Engineer: How does this starting minibinder sit on its target, a HotDog ACOT-type domain-containing protein?

Target: MQAKIAKDSYTEMNELVLPNDTNTFGNLMGGRLLYWMDICSAMAAQKHSNSPVVTVSVDNVSFTRPIKLGEVVTIQAKVSRAFSSSMEVRMEIFAHNLPQGTKVKTNEAYYTFVAIDENTKPRRVAELLPETEEEILLFEEALQRRELRLILAGKMEMKDAKSLKKLIDHAKSH

Starting binder: NEEIREVAEKIAKAGSLKELADAIFEALQLLIRISRSGGSAEFTEEDQKELVRLFLAALRRLNKMRRRSQ

In silico complex, binder last:
């Protein structure tokens, strides 16, 4: 199976925040944003895998401020790393106030998907070949994020988290 | 939370690869202890999320410092 590059999975969604998307304070509901993020990242995962996918984990970095009625949310997604049947998708989220011409990055998020076959069983996906320095960094970090997630879920012991251990041990020797 | 604050200070004050790696290791050990306690009364779910964010930010910083030193 031939490796794929990150740009082949690039997906962008733009959503105008409407009254039905907001709470009583005029702020975009967190659940609505998560729904849009799930859709956008799932499309990126499907482009990489050429398969239906299921969401298996969500890691948000943070939200810097509320997103307001009338702003446009831009979600940009790319696969950062693939593992056997799973993929991590990195998203960047922006809020635009188009009449005022302002744009702010509001958060960064990492979703993990598993590609599935017709019987809903895991299916193998292509490896990701990172091209830019940023993509290489994200590719290395994706394994470290996976190891942390597995450790915290009780599915991996620290001694088996080789990417994290290698980074920490290497840094301590300098 | 006091333990999280102590680890956050170590991360913030770290000036070398070794100091940052030591602080990251302490953060990881604290995260593991919190996760195995099942969210004890000492640590809220929000405390755990904050520490995960601190850990991952520190890890990115360590990765960037390591790559610059090559």
């Amino acid at each position: 199976m031939q490796a794929k590059i990150a740009k082949d999975s690039y997906t962008e969604m733009n959503e105008l925040v409407l009254p039905n998307d907001t709470n009583t304070f005029g702020n975009l509901m967190g659940g609505r944003l998560l729904y849009w993020m799930d859709i956008c990242s799932a499309m990126a995962a499907q482009k990489h895998s050429n398969s239906p996918v299921v969401t298996v984990s969500v890691d948000n970095v943070s939200f810097t401020r509320p997103i307001k009625l009338g702003e446009v949310v831009t979600i940009q997604a790319k696969v950062s790393r693939a593992f056997s049947s799973s993929m991590e998708v990195r998203m960047e989220i922006f809020a635009h106030n188009l009449p005022q011409g302002t744009k702010v990055k509001t958060n960064e998020a990492y979703y993990t998907f598993v590609a599935i076959d017709e019987n809903t069983k895991p299916r193998r996906v292509a490896e990701l070949l990172p091209e830019t320095e940023e993509e290489i960094l994200l590719f290395e970090e994706a394994l470290q994020r996976r190891e942390l997630r597995l450790i915290l879920a009780g599915k991996m012991e620290m001694k088996d988290a080789k990417s994290l251990k290698k980074l920490i041990d290497h840094a301590k020797s300098h | 939370n006091e333990e999280i604050r102590e680890v956050a200070e170590k991360i913030a004050k770290a000036g070398s690869l070794k100091e940052l790696a030591d602080a990251i290791f302490e953060a990881l050990q604290l995260l593991i202890r919190i996760s195995r306690s099942g969210g004890s009364a000492e640590f809220t779910e929000e405390d755990q999320k904050e520490l995960v964010r601190l850990f991952l930010a520190a890890l990115r910083r360590l990765n960037k410092m390591r790559r610059r030193s090559q």

Analyst: All structures and outcomes here are computed, not measured. The binder's second and third helices lie against a mostly helical surface. Binder Ile24, Leu28, Leu31, Phe55, Leu59 and Leu62 cover a hydrophobic patch that includes target Leu148, Leu152, Met158, Leu164, Leu167 and Ile168. Binder Arg60, Arg66 and Arg67 pair with glutamates nearby, and binder Asp22 with target Lys172.

Engineer: Taking that as the baseline, does I24Y+L31M give the target a stronger predicted partner?

Analyst: No, a much weaker one. Binder Tyr24 still meets target Ile168, and Met31 adds target Leu148 to its Leu152 contact. But binder Phe55 loses target Leu164 and Leu56 loses Leu148, suggesting that the new shapes disturb neighbouring packing.

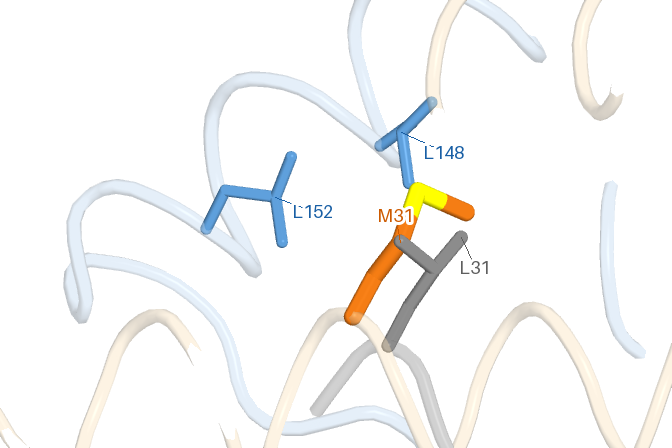
L31M beside target Leu148 and Leu152, with the old side chain gray, the new one orange and target residues blue. These views use one predicted model apiece and draw its polar contacts as dashes; a bond that most other predictions lack is treated as absent in the text.

Engineer: Is L59I+K64R predicted to gain affinity?

Analyst: Yes, predicted affinity improves, and this becomes the baseline. Binder Ile59 keeps the leucine's contacts with target Gln144, Leu164 and Leu167. Arg64 stays against target Leu137 and adds salt bridges to Glu134 and Glu141, while binder Arg60 gives up Glu141. Arginine's broad charged tip may suit this acidic patch, though the substitutions aren't tested separately.

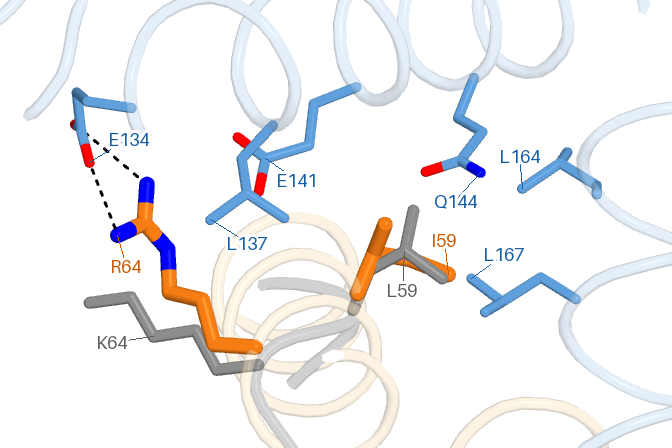
L59I and K64R with target Glu134, Leu137, Glu141, Gln144, Leu164 and Leu167.

Engineer: I'm worried S35A+A41E+R60K+R66V might wreck binding in the model. Should I be?

Analyst: No, it is predicted to enhance it, so all four carry forward into the baseline. Binder Ala35 keeps target Leu152, and Glu41 has no stable partner. Lys60 retains the bridge to target Glu108 but drops Glu134. Val66 keeps target His170, giving up Glu140 and Leu167. These contacts don't explain the gain.

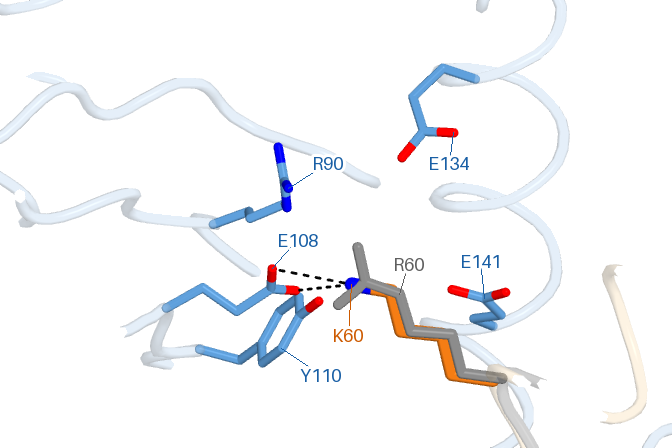
R60K among target Arg90, Glu108, Tyr110, Glu134 and Glu141.

Engineer: Should L17A+A21V+I59L+R64K be expected to bind worse than the baseline?

Analyst: Yes, far worse in the prediction. Reverting binder positions 59 and 64 costs the contact with target Gln144 and the bridges to Glu134 and Glu141. Binder Ala17 only grazes target Ala171, Val21 shifts from Ala171 to Lys172, and Asp22 loses its bridge to that lysine. Both helices lose contacts, so the blame can't be placed.

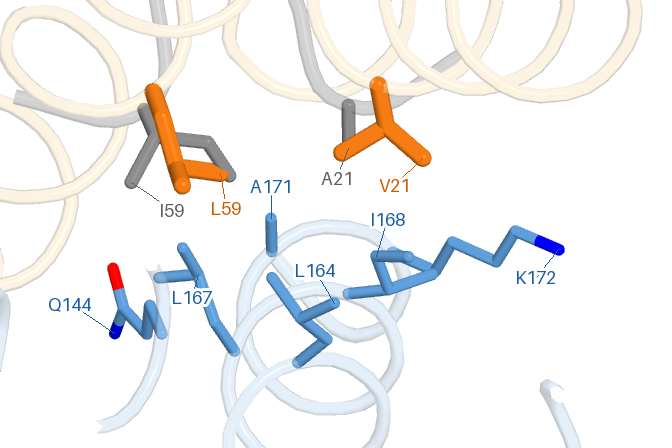
I59L and A21V near target Gln144, Leu164, Leu167, Ala171 and Lys172.

Engineer: Does I59T+L62V+R64I+R67L push predicted affinity up or down?

Analyst: Down. The smaller binder residues Thr59 and Val62 reach only target Leu167, releasing Gln144, Leu164 and Ala171. Ile64 and Leu67 still touch target Leu137 but cannot form salt bridges with Glu133, Glu134 or Glu141. Thinner packing and lost charge pairing probably both matter.

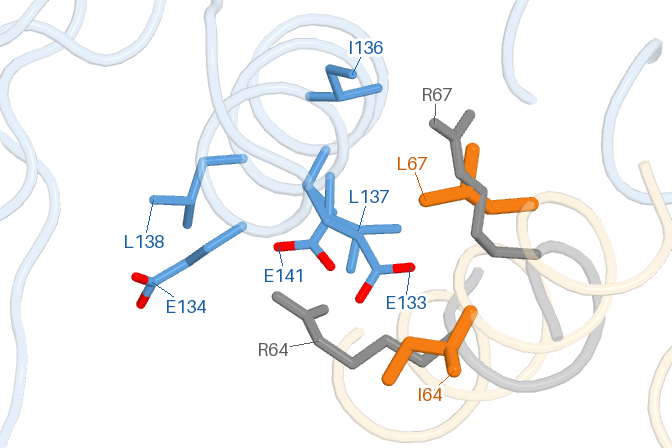
R67L and R64I beside target Glu133, Glu134, Leu137 and Glu141.

Engineer: Should A35W+K49Y+L56W+N63V count as a predicted gain in binding?

Analyst: No, a large predicted loss. Binder Trp35 keeps target Leu152, Trp56 adds Gln144, and Tyr49 stays unengaged. Val63 cannot make the asparagine's hydrogen bond to target Gln144, and binder Ile59 loses Gln144 and Leu164. The tryptophans may crowd the interface, or the missing bond may be responsible.

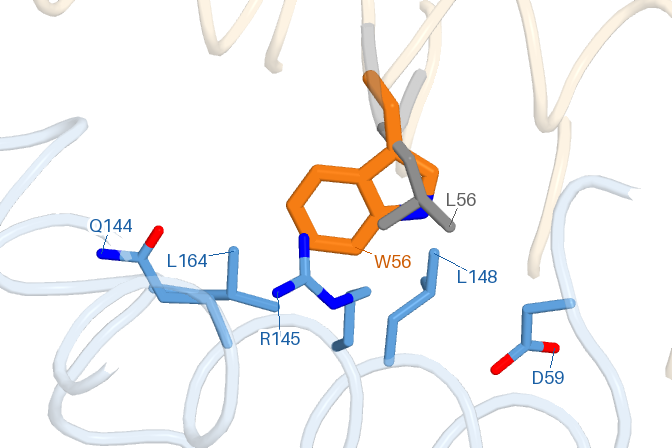
L56W with target Gln144, Arg145 and Leu148.

Engineer: Does L17M+V66I make a stronger partner than the baseline in the model?

Analyst: No, an equivalent one, so the baseline stays. Binder Met17 keeps target Ala171 and extends to His174, Ile66 meets target His170 as valine does, and binder Ile59 loses Leu164. These edge positions seem to tolerate similar hydrophobic residues.

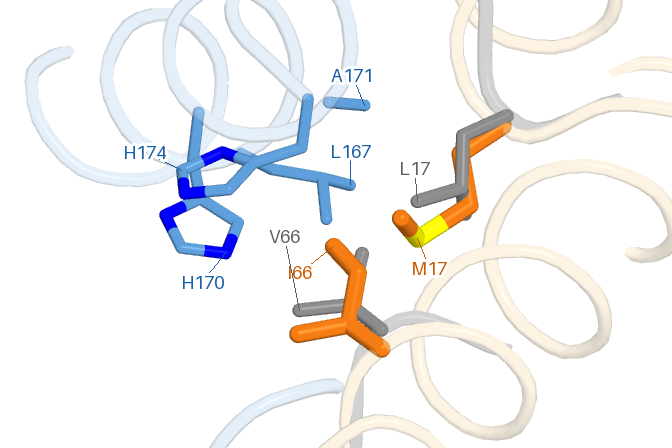
V66I and L17M near target His170, Ala171 and His174.

Engineer: Is a gain of affinity predicted for V52K+R53K+L62A+N63R?

Analyst: No, predicted affinity falls sharply. Binder Lys52 gains a salt bridge to target Asp59, and Arg63 gains one to Glu140 while still hydrogen bonding to Gln144. However, Arg63 leaves target Leu167, Ala62 hardly reaches it, and Lys53 withdraws from target Asn60 and Ser62. The new charge pairs apparently can't replace that packing.

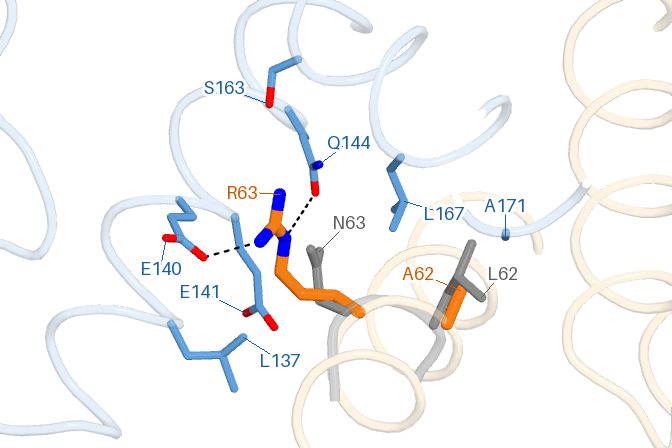
N63R and L62A with target Glu140, Gln144, Leu167 and Ala171.

Engineer: Should I worry about what K49H+F55V+L62F+N63K does to predicted binding?

Analyst: Yes, it is predicted to worsen greatly, and the binder sits differently. Its Val55 has no lasting contact where phenylalanine held target Leu148 and Leu164. Phe62 moves to target Leu152, Lys63 to Glu157, and His49 hydrogen bonds to the backbone of Lys172. Those contacts belong to another pose, so they say little about improving this one.

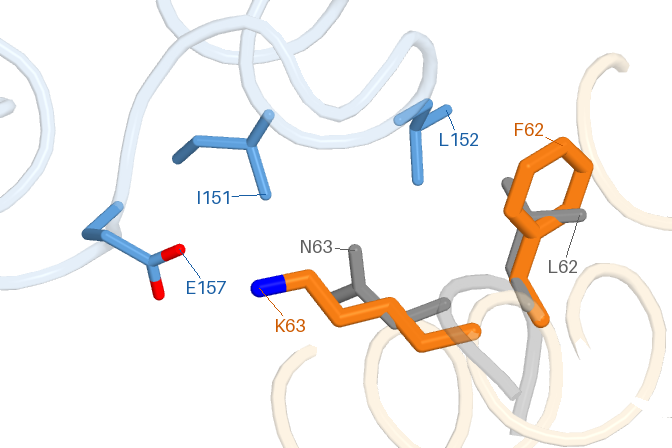
N63K and L62F near target Ile151, Leu152 and Glu157, with the old binder laid onto the new pose.

Engineer: Is L28W+A35L expected to bind worse than the baseline?

Analyst: Yes, much worse in the prediction. Binder Trp28 adds target Ile151 and Leu164 to Met158, and Leu35 keeps Leu152. Meanwhile binder Ile32 loses target Ile151 and Leu17 loses Ala171. The extra bulk may displace the second helix.

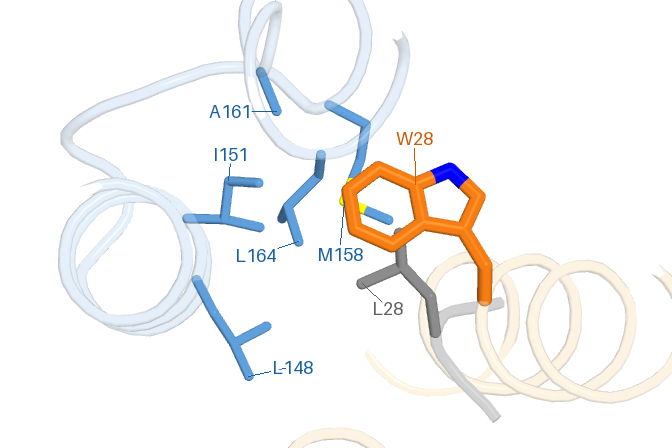
L28W among target Ile151, Met158 and Leu164.

Engineer: Which way does K18A+F55Y+R64F+R67I move predicted affinity?

Analyst: Down. Binder position 18 is marginal either way. Tyr55 keeps target Leu148 but loses Leu164, perhaps because a hydroxyl suits that greasy surface poorly. Phe64 and Ile67 forfeit the bridges to target Glu133, Glu134 and Glu141, echoing the earlier round that removed both arginines.

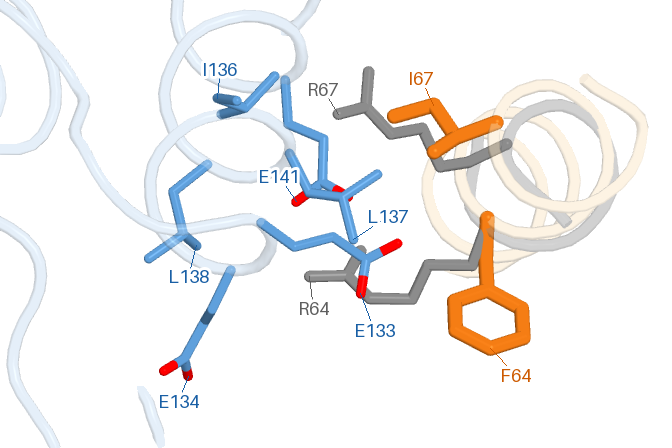
R67I and R64F beside target Glu133, Glu134, Leu137 and Glu141.

Engineer: Is I24L+L28F+K49R+L56F a gain-of-binding variant in the model?

Analyst: No, it is predicted to lose binding. Binder Leu24 keeps target Ile168, and Arg49 finds no partner. Phe28 adds target Leu148 and Ile151, and Phe56 adds Asp59, but binder Ala35 loses Leu152 and Ile59 loses Leu167. The rings seem to gain contacts at their neighbours' expense.

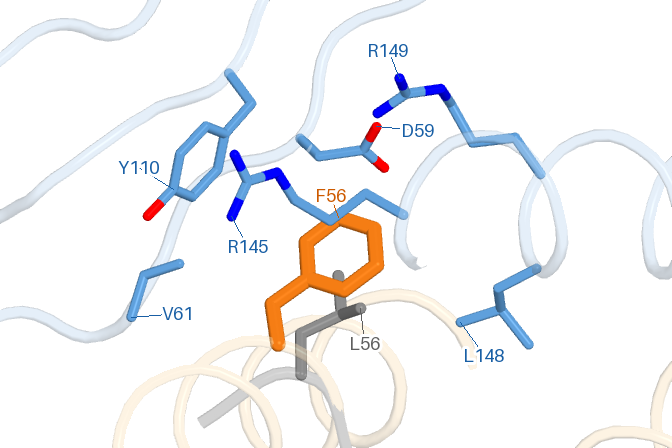
L56F with target Asp59, Arg145 and Leu148.

Engineer: Does L28Q+L31Y give the target a stronger predicted partner?

Analyst: No, a far weaker one. The model cannot place this binder reliably, so there are no new contacts to read. The replaced leucines cover target Met158 and Leu152, and polar groups plausibly fit poorly there.

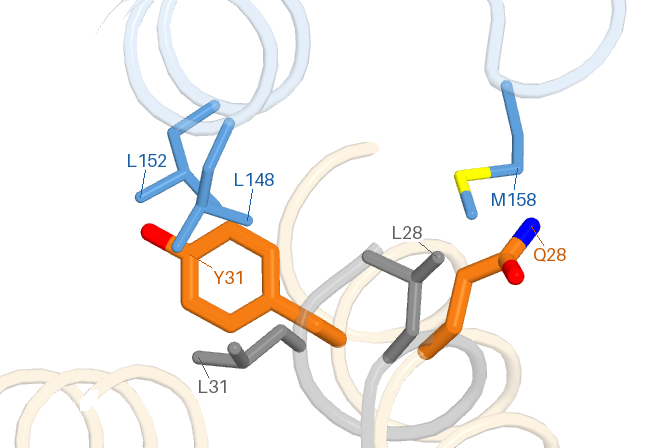
L28Q and L31Y with target Leu148, Leu152 and Met158.

Engineer: Does L62F+R67E raise predicted affinity?

Analyst: No, it reduces it greatly. Binder Glu67 puts a negative charge beside target Glu133, where arginine makes a salt bridge. Phe62 adds target His170, but binder Leu17 and Ala21 lose Ala171, and Asp22 loses Lys172. Repulsion and crowding are both plausible causes.

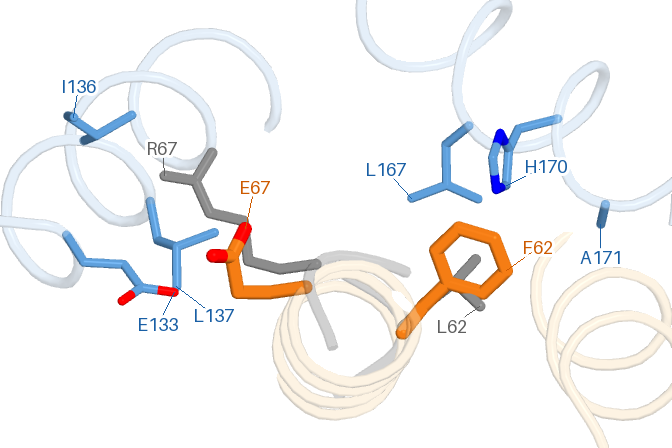
R67E and L62F near target Glu133, Leu167, His170 and Ala171.

Engineer: I'm uneasy about L17V+A35P. Is it predicted to hurt binding?

Analyst: Yes, binding is predicted to worsen. Binder Val17 still touches target Ala171, but Pro35 loses Leu152. Proline lacks the backbone hydrogen that a helix needs, making it the likelier cause, though it isn't tested alone.

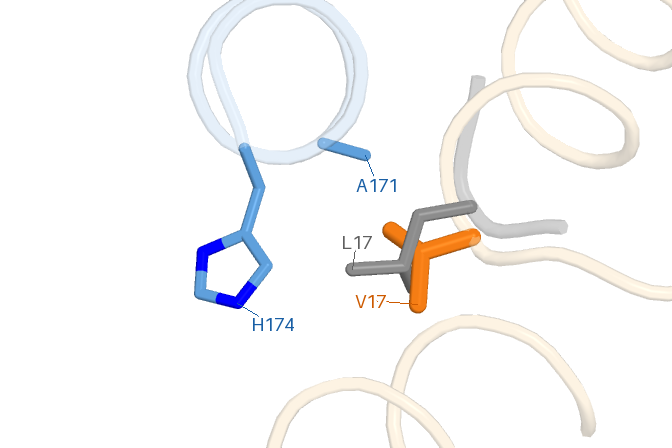
L17V beside target Ala171 and His174.

Engineer: Should S16T+L17M+K18S+F25L bind worse than the baseline, going by the prediction?

Analyst: No, it is expected to bind about the same. Binder Thr16 and Ser18 contribute little contact, like the residues they replace. Met17 again reaches target His174, and Leu25 settles against Ile168 and Lys172, while binder Ala21 loses Ala171. This edge seems permissive, and the baseline stays.

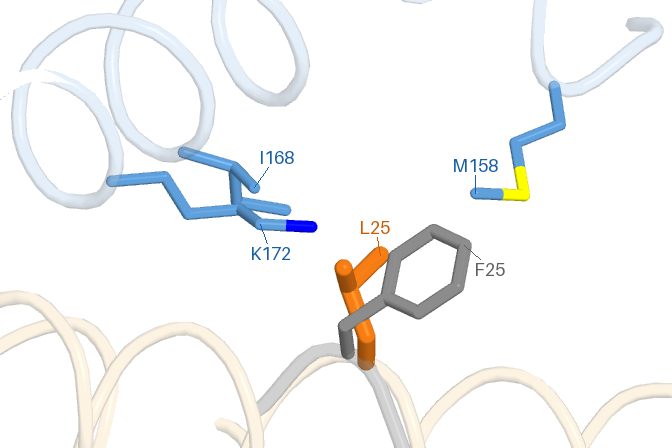
F25L near target Met158, Ile168 and Lys172.

Engineer: Which design comes out best overall?

Analyst: The one from the third round, carrying S35A+A41E+L59I+R60K+K64R+R66V. It is predicted to bind better than the start, with a confidently modelled interface.

Final binder: NEEIREVAEKIAKAGSLKELADAIFEALQLLIRIARSGGSEEFTEEDQKELVRLFLAAIKRLNRMVRRSQ

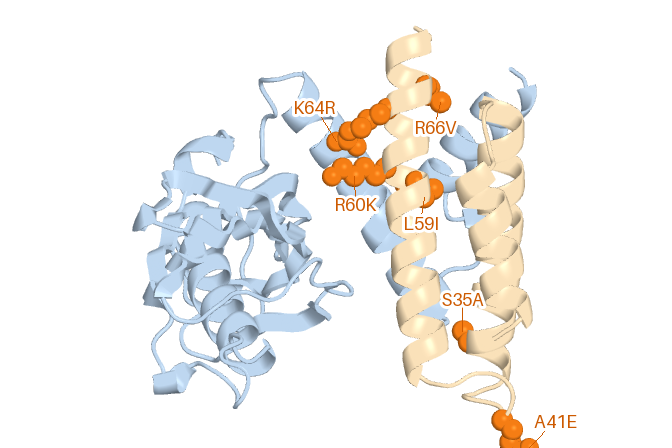
The final complex, with the target pale blue, the binder pale orange and side chains that differ from the start as orange spheres.

Engineer: So what does this target want from a binder?

Analyst: The predictions favor a closely fitted hydrophobic centre with matching charges around it, although grouped substitutions leave each position's role an inference. On the binder's second helix, they favor medium aliphatic residues at 24, 28, 31 and 32, facing target Ile168, Met158, Leu152 and Ile151, with alanines at 21 and 35. On the third, Phe55, Leu56, Ile59 and Leu62 cover target Leu148, Leu164, Leu167 and Ala171, while Asn63 hydrogen bonds to Gln144.

Around that centre, they favor arginines at binder 64 and 67 for target Glu133, Glu134 and Glu141, Lys60 for Glu108, and Asp22 for Lys172. Binder positions 16, 17, 18, 25 and 66 accept some variation. The predictions weigh against larger rings or polar groups in the centre, shrinking binder 55, 59 or 62, proline at 35, and removing or reversing the positive charge that faces the target's glutamates.